Researcher: The starting design is a 94-residue minibinder against a flavodoxin-like domain-containing protein from Acinetobacter.

The target sequence, possibly one domain of that protein, is: MNILVTYASMTGTAEFVSEELHDQLEGMGLSSTLLDMGDLDIEQIKAFDKVIICSSSYGAGDVPSNGAKFYKALTEAQLDLSSIDFAVCGIGDGSYVHTFCGAAKKFQAALQQAKANEFSEALFHDCRKDDEPEVKAVEWVTDIFAGCPT

The starting binder is: METFTDFIIYLVELDEDGEPILENDISDLIEYEVIAYRNEDDPDYLDVFITSNLFGAEFTKSISILDEGGAFIDTVEIDGKKYQLEVYSKEKFQ

Here is the predicted structure of the unmutated complex.
């Protein structure tokens, strides 16, 4: 199984979480590739069996600048990503009720509209309730891939 | 002095426990103006000034532009009801 972990972040929080996800997946014997979403071309995702999107939000629930190209590609092309399995990890503050994890939800919706298969319930992490998003994200992927053959 | 004005404001009523009542969103009723400046002592902070038809006095707050992009929340009271004030910057600071 070949897994892409890709992140969109303004200040590095989603990057740190993604680094911990990548390390955990490899520690479980799974092949993981970690990419800055700014370096990700839409065609590259088809080389992977599963894609994990990790994103924080900016301003009014907007996609961080390093995720903008990939998000635009997801929404502007008439894509058929039905061969792609994805999961989403959003990092935010639940006090912001109108925009909480807005970027992660935008990626989720765009991937679903492109016919990608969401293989696990998304993690929308509320940093107000728990200030260790990397620990919660690692628990999340550990549960997803528990007993998964390599 | 660099000024920032591109902000979005939401207002949602709070219940007795301080939780948002999402169906009681009055964001369409607010008329507002925002101006913000970088804090002179810490460039990672903004000093934000908001005037609105719905509050009597100018609202002021110093907020961080890290992580949340210059967003914040607060509580305001309008006609005896409590509302969550959500303020979001659409500016780019980095």
């Amino acid at each position: 199984m070949n897994i892409l972990v890709t992140y969109a972040s303004m200040t590095g929080t989603a990057e740190f979480v993604s680094e911990e996800l990548h390390d955990q997946l490899e520690g479980m014997g799974l092949s993981s590739t970690l990419l800055d979403m700014g370096d990700l071309d839409i065609e590259q995702i088809k080389a992977f069996d599963k894609v994990i999107i990790c994103s924080s939000s900016y301003g009014a629930g907007d996609v961080p600048s390093n995720g903008a190209k990939f998000y635009k590609a997801l929404t502007e092309a008439q894509l058929d990503l039905s061969s792609i399995d994805f999961a989403v990890c959003g990092i935010g503050d639940g006090s912001y009720v109108h925009t909480f994890c807005g970027a992660a939800k935008k990626f989720q919706a765009a991937l679903q509209q492109a016919k990608a298969n969401e293989f696990s319930e998304a993690l929308f992490h509320d940093c107000r309730k728990d200030d260790e998003p990397e620990v919660k994200a690692v628990e999340w992927v550990t549960d997803i891939f528990a007993g998964c053959p390599t | 002095m660099e000024t920032f004005t591109d902000f979005i404001i939401y207002l949602v009523e709070l219940d007795e426990d301080g939780e948002p009542i999402l169906e009681n969103d009055i964001s369409d009723l607010i008329e507002y103006e925002v101006i913000a400046y970088r804090n002179e002592d810490d460039p990672d902070y903004l000093d934000v000034f908001i005037t609105s038809n719905l509050f009597g006095a100018e609202f002021t707050k110093s907020i961080s532009i890290l992580d949340e992009g210059g967003a914040f929340i607060d509580t305001v009271e309008i006609d005896g009801k409590k509302y969550q004030l959500e303020v979001y910057s659409k500016e780019k600071f980095q």

How does it sit?

Modeller: It rests against the target's loops. Binder Glu86 and Tyr88, on strand 6, both touch target Tyr96. Glu86 hydrogen-bonds to the backbone of target Val97 and His98 and to the His98 side chain, while Tyr88 hydrogen-bonds to target Thr99. Binder strands 1 and 5 and several loops add surrounding contacts. These structures, like every gain, loss or tie we discuss, are computed rather than measured.

Researcher: Each mutation is made in the binder and compared with the working design, the best so far. What does p.Gly69Asn do, in a loop?

Modeller: It is predicted to be neutral. Glycine only grazes target Tyr58 and Gly59. Asparagine rests against Tyr58, but the fuller contact brings no clear benefit, so glycine stays.

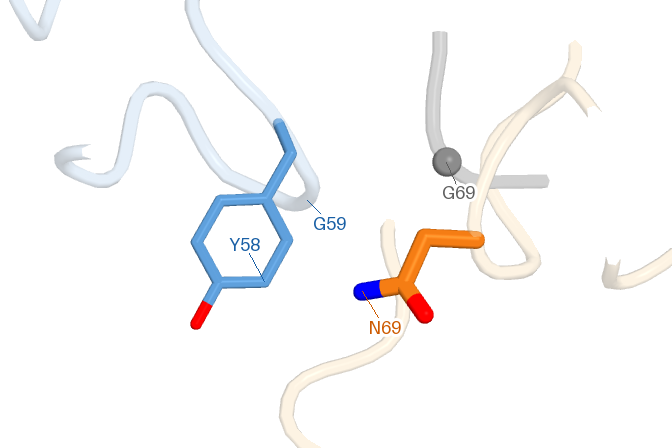
Binder p.Gly69Asn is shown with target Tyr58 and Gly59, with the old residue gray, the new one orange and target residues blue. Here and below, any dashes link polar atoms that lie close in one sampled model; only those that persist from model to model count as bonds in the text.

Researcher: What about p.Glu86Asp, on strand 6?

Modeller: The modelled interface deteriorates. Glutamate hydrogen-bonds to target Val97 and His98, whereas the aspartate design cannot be placed reliably. Aspartate keeps the charge but is a methylene shorter, which suggests that reach matters.

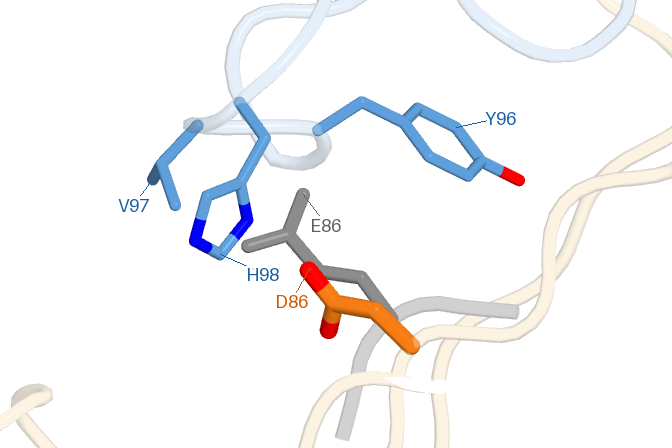
Binder p.Glu86Asp is shown with target Tyr96, Val97 and His98.

Researcher: And p.Tyr88Phe, on the same strand?

Modeller: That design comes out far behind in the prediction. Tyrosine lies against target Ala60, Tyr96 and Thr99, while phenylalanine leaves the binding geometry uncertain. Only the hydroxyl is removed, so its hydrogen bond to Thr99 is probably an important anchor.

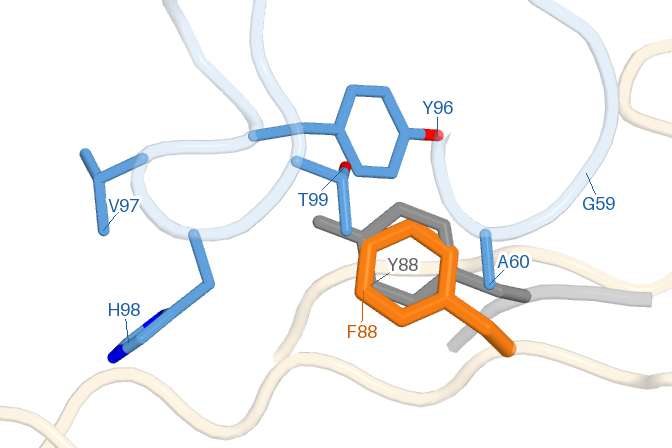
Binder p.Tyr88Phe appears among target Gly59, Ala60 and Tyr96 through Thr99.

Researcher: How does p.Ile73Met fare, on strand 5?

Modeller: It is inferior by the score. Isoleucine fits against target Ser95 and Tyr96, and no dependable arrangement emerges with methionine. A longer, flexible side chain may suit this spot less well than one branched at the beta carbon, a shape that favors strands.

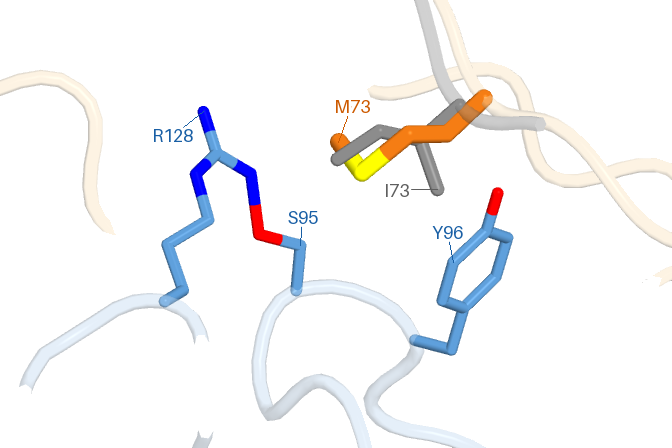
Binder p.Ile73Met is shown with target Ser95, Tyr96 and Arg128.

Researcher: What happens with p.Val12Thr, on strand 1?

Modeller: The modelled interface improves, and this becomes the working design. Valine sits against target His98, while threonine, similar in size but polar, only brushes it. Binder Ala71 also loses its backbone hydrogen bond to target Tyr96. The contacts don't explain the gain.

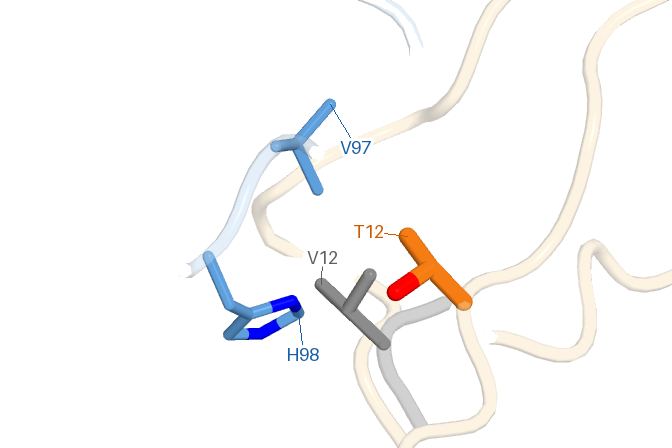
Binder p.Val12Thr appears beside target Val97 and His98.

Researcher: And p.Tyr10Lys, also on strand 1?

Modeller: It is computed to be strongly unfavorable. The tyrosine lies against target His98, and with lysine the binder has no trustworthy placement. A flexible, charged chain is presumably a poor substitute for a broad ring beside that histidine.

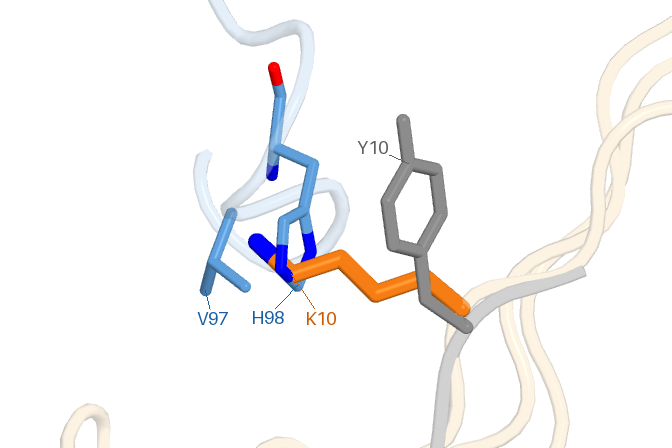
Binder p.Tyr10Lys, laid onto the earlier design's pose, is shown with target Val97 and His98.

Researcher: What does the loop mutation p.Ile65Ser do?

Modeller: The prediction is about level, so isoleucine stays. In the working design its backbone hydrogen-bonds to target Tyr58, while serine keeps no consistent contact. That bond appears dispensable.

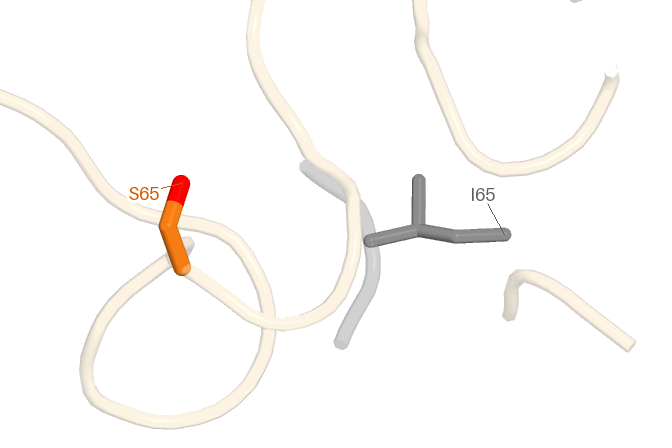
Binder p.Ile65Ser is shown with the old binder laid onto the new pose and no target residue near enough to draw.

Researcher: How about p.Tyr10His, back on strand 1?

Modeller: It is predicted to be deleterious. Like tyrosine, histidine rests against target His98, but the working design's salt bridge between binder Glu19 and target Arg128 disappears. The smaller ring may replace tyrosine only in part, though better than lysine does.

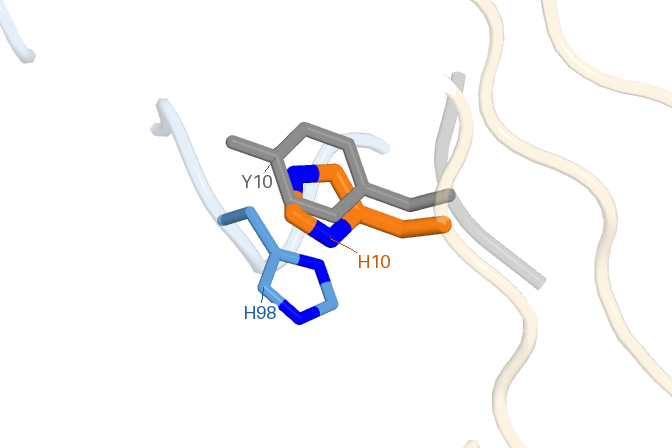
Binder p.Tyr10His appears beside target His98.

Researcher: And p.Leu22Val, in a loop?

Modeller: The two designs are comparable by the score, and leucine is kept. It reaches target Val97, whereas the shorter valine has no lasting contact, so this interaction seems to contribute little.

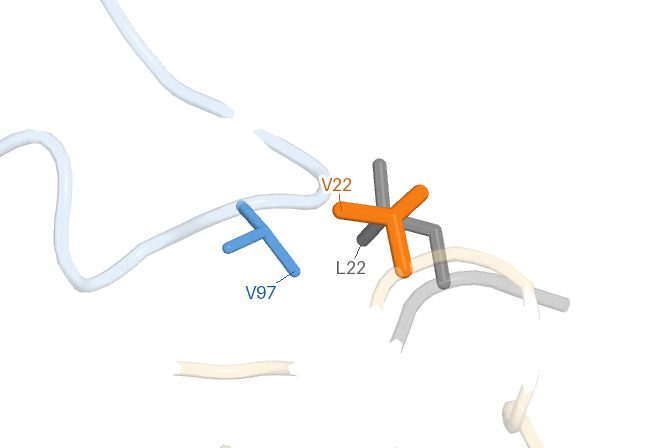
Binder p.Leu22Val is shown with target Val97.

Researcher: What about p.Phe93Leu, in the loop near the C terminus?

Modeller: It is computed to be neutral and is not carried forward. In the working design phenylalanine only skims target Tyr58, as does leucine, so there is probably little to lose.

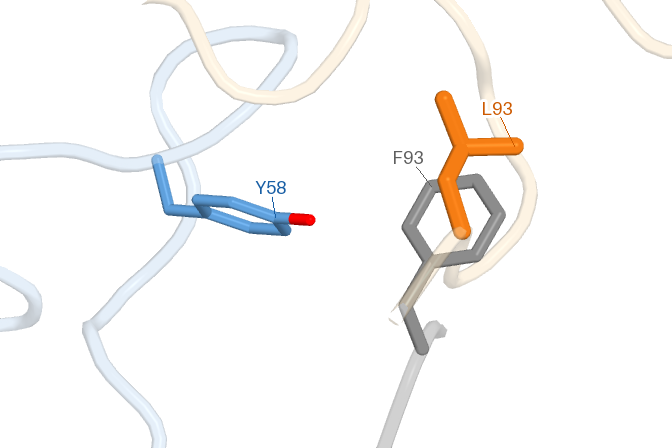
Binder p.Phe93Leu appears with target Tyr58.

Researcher: What comes of p.Ile73Val, on strand 5?

Modeller: It comes out ahead in the prediction and joins Thr12 in the working design. Valine keeps the contacts with target Ser95 and Tyr96. Binder Ala71 now meets target Gly59, and binder Glu86 settles against target Val97, which binder Leu22 leaves. Binder Gln84 trades its hydrogen bond to the target Ser95 backbone for packing against that residue. Trimming the side chain while keeping its branch may let the sheet seat better, consistent with methionine's setback.

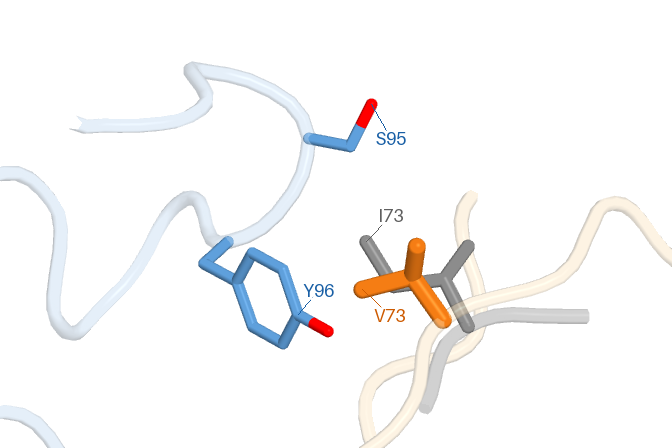
Binder p.Ile73Val is shown with target Ser95 and Tyr96.

Researcher: And the loop mutation p.Glu19Ser?

Modeller: The modelled interface deteriorates sharply. Glutamate forms a salt bridge with target Arg128, while the short, uncharged serine finds no stable partner. Binder Pro20 and Gln84 also lose their packing with target Val97 and Ser95, respectively. Binder Ala71 shifts from target Gly59 to Tyr96 and gains a backbone hydrogen bond there, which apparently cannot compensate.

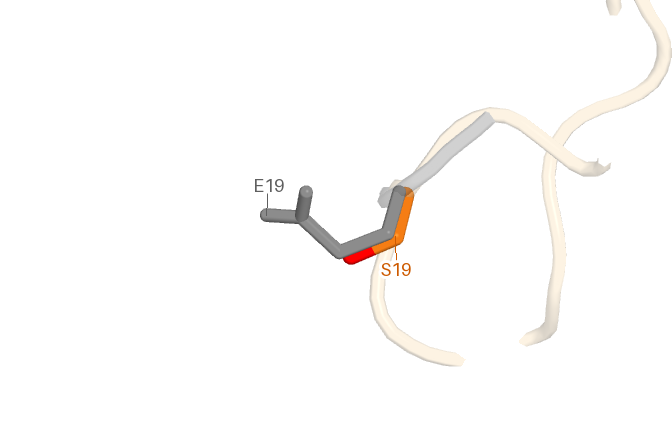
Binder p.Glu19Ser is shown with the old binder laid onto the new pose and no target residue within drawing range.

Researcher: What does p.Glu19Arg do?

Modeller: It is far inferior by the score. Arginine loses the salt bridge and makes no persistent contact, while binder Ala71 and Gln84 lose their packing with target Gly59 and Ser95. A positive charge is probably unwelcome near target Arg128 and Lys129, though serine suggests that losing the negative one is already costly.

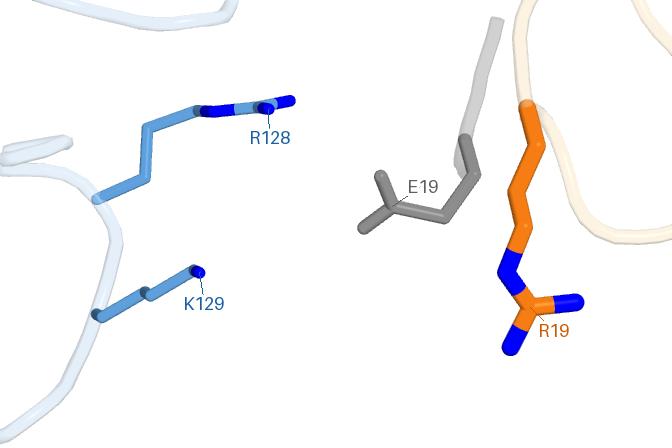
Binder p.Glu19Arg appears with target Arg128 and Lys129.

Researcher: And p.Glu19Tyr?

Modeller: It comes out behind in the prediction, so glutamate stays. Tyrosine gives up the salt bridge but lies against target Arg128 and Lys129, which may be why it costs less than serine or arginine.

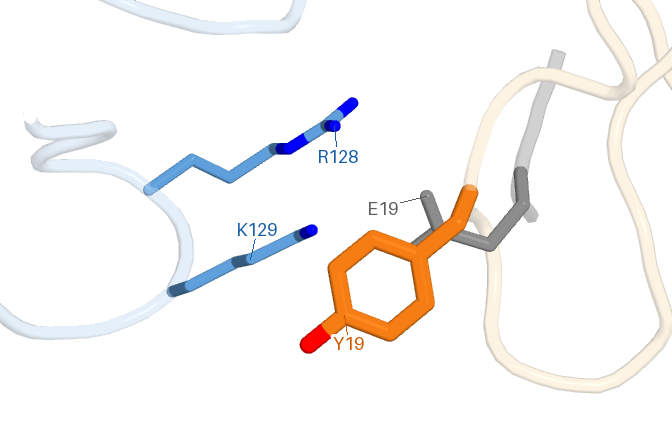
Binder p.Glu19Tyr is shown with target Arg128 and Lys129.

Researcher: How does p.Glu68Asn fare, in another loop?

Modeller: It is predicted to be beneficial and enters the working design. Glutamate only grazes target Tyr58, Gly59 and Tyr96. Asparagine hydrogen-bonds to the Gly59 backbone and to Tyr96, and binder Gly69 gains a backbone hydrogen bond to target Tyr58. A shorter, neutral amide that both donates and accepts hydrogen bonds seems a closer match here.

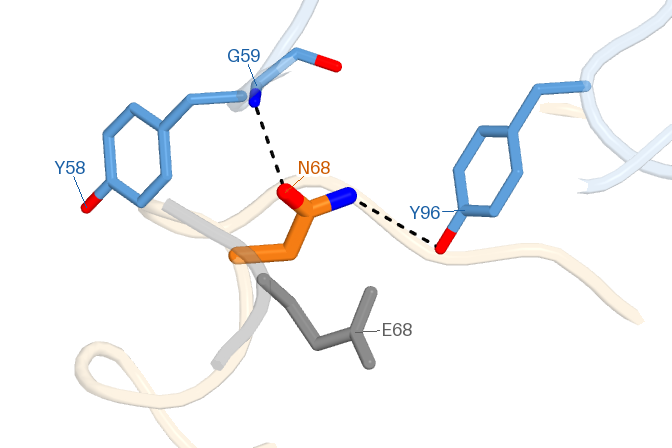
Binder p.Glu68Asn appears among target Tyr58, Gly59 and Tyr96.

Researcher: With Asn68 next door, what does p.Gly69Asn do?

Modeller: The prediction is again essentially unchanged, and glycine remains. Its backbone hydrogen bond to target Tyr58 gives way to asparagine resting against that residue, apparently an even trade.

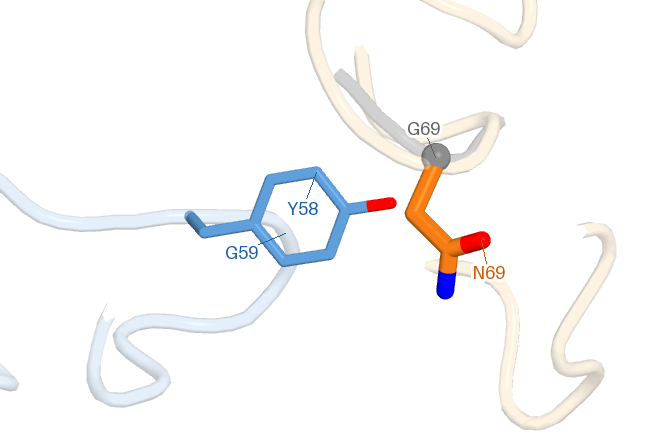
Binder p.Gly69Asn is shown with target Tyr58 and Gly59.

Researcher: And p.Asp67Glu, in the same loop?

Modeller: It is predicted to be neutral, so aspartate is retained. Both acids make only glancing contact with target Tyr58, and the extra length seems to offer nothing.

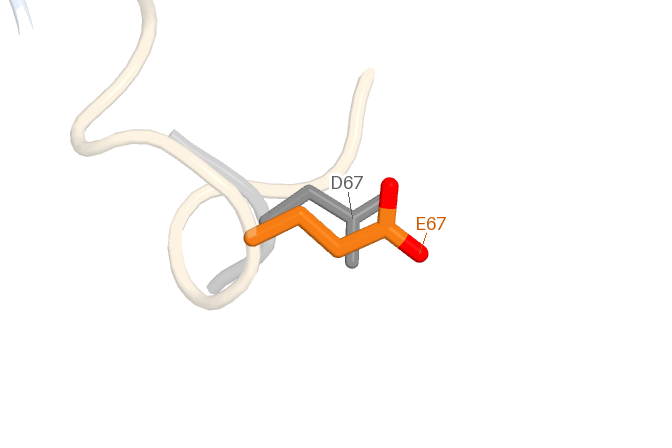
Binder p.Asp67Glu is shown with no target residue close enough to draw.

Researcher: What about p.Glu86Thr, on strand 6?

Modeller: It is computed to be highly unfavorable. Glutamate nestles against target Tyr96, Val97 and His98, hydrogen-bonding to Val97 and His98, while the threonine design has no reliable docking position. Threonine lacks both reach and charge, which may explain a larger loss than with aspartate, although the working design has changed in between.

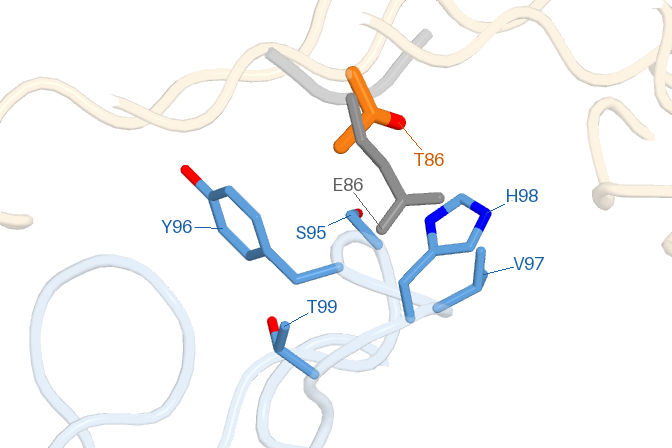
Binder p.Glu86Thr appears with target Ser95 through Thr99.

Researcher: Which design is best overall?

Modeller: The one carrying p.Val12Thr, p.Ile73Val and p.Glu68Asn. It comes out far ahead of the start in the prediction, and its interface is modelled with confidence.

Its sequence is: METFTDFIIYLTELDEDGEPILENDISDLIEYEVIAYRNEDDPDYLDVFITSNLFGAEFTKSISILDNGGAFVDTVEIDGKKYQLEVYSKEKFQ

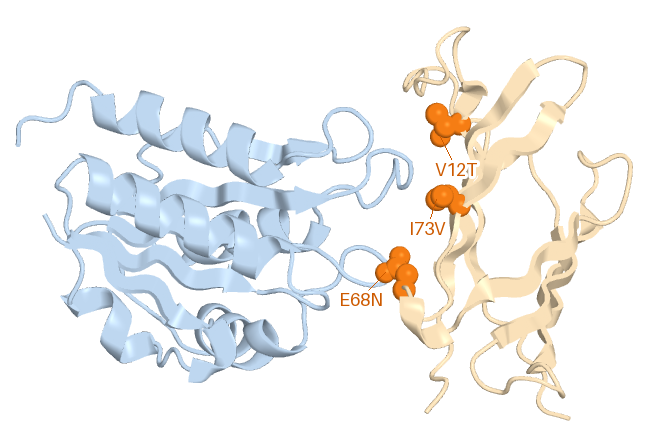
The whole final complex shows the target in pale blue and the binder in pale orange, with side chains that differ from the start as orange spheres.

Researcher: What does this target want from a binder?

Modeller: The predictions favor well-placed polar groups around the target loop from Ser95 to Thr99. Binder position 86 calls for glutamate's long, acidic side chain, position 88 for tyrosine with its hydroxyl, and position 10 for a tyrosine ring against target His98. They also favor glutamate at binder position 19, which in the final design forms salt bridges with target Arg128 and Lys129, asparagine at 68 to hydrogen-bond with target Gly59 and Tyr96, and compact, branched valine at 73. Threonine is preferred at 12, for unclear reasons.

Binder positions 22, 65, 67, 69 and 93 tolerate the mutations tried. The predictions argue against shortening Glu86, removing the Tyr88 hydroxyl, replacing Tyr10 with lysine or histidine, putting methionine at 73, and neutralizing or reversing the charge at 19.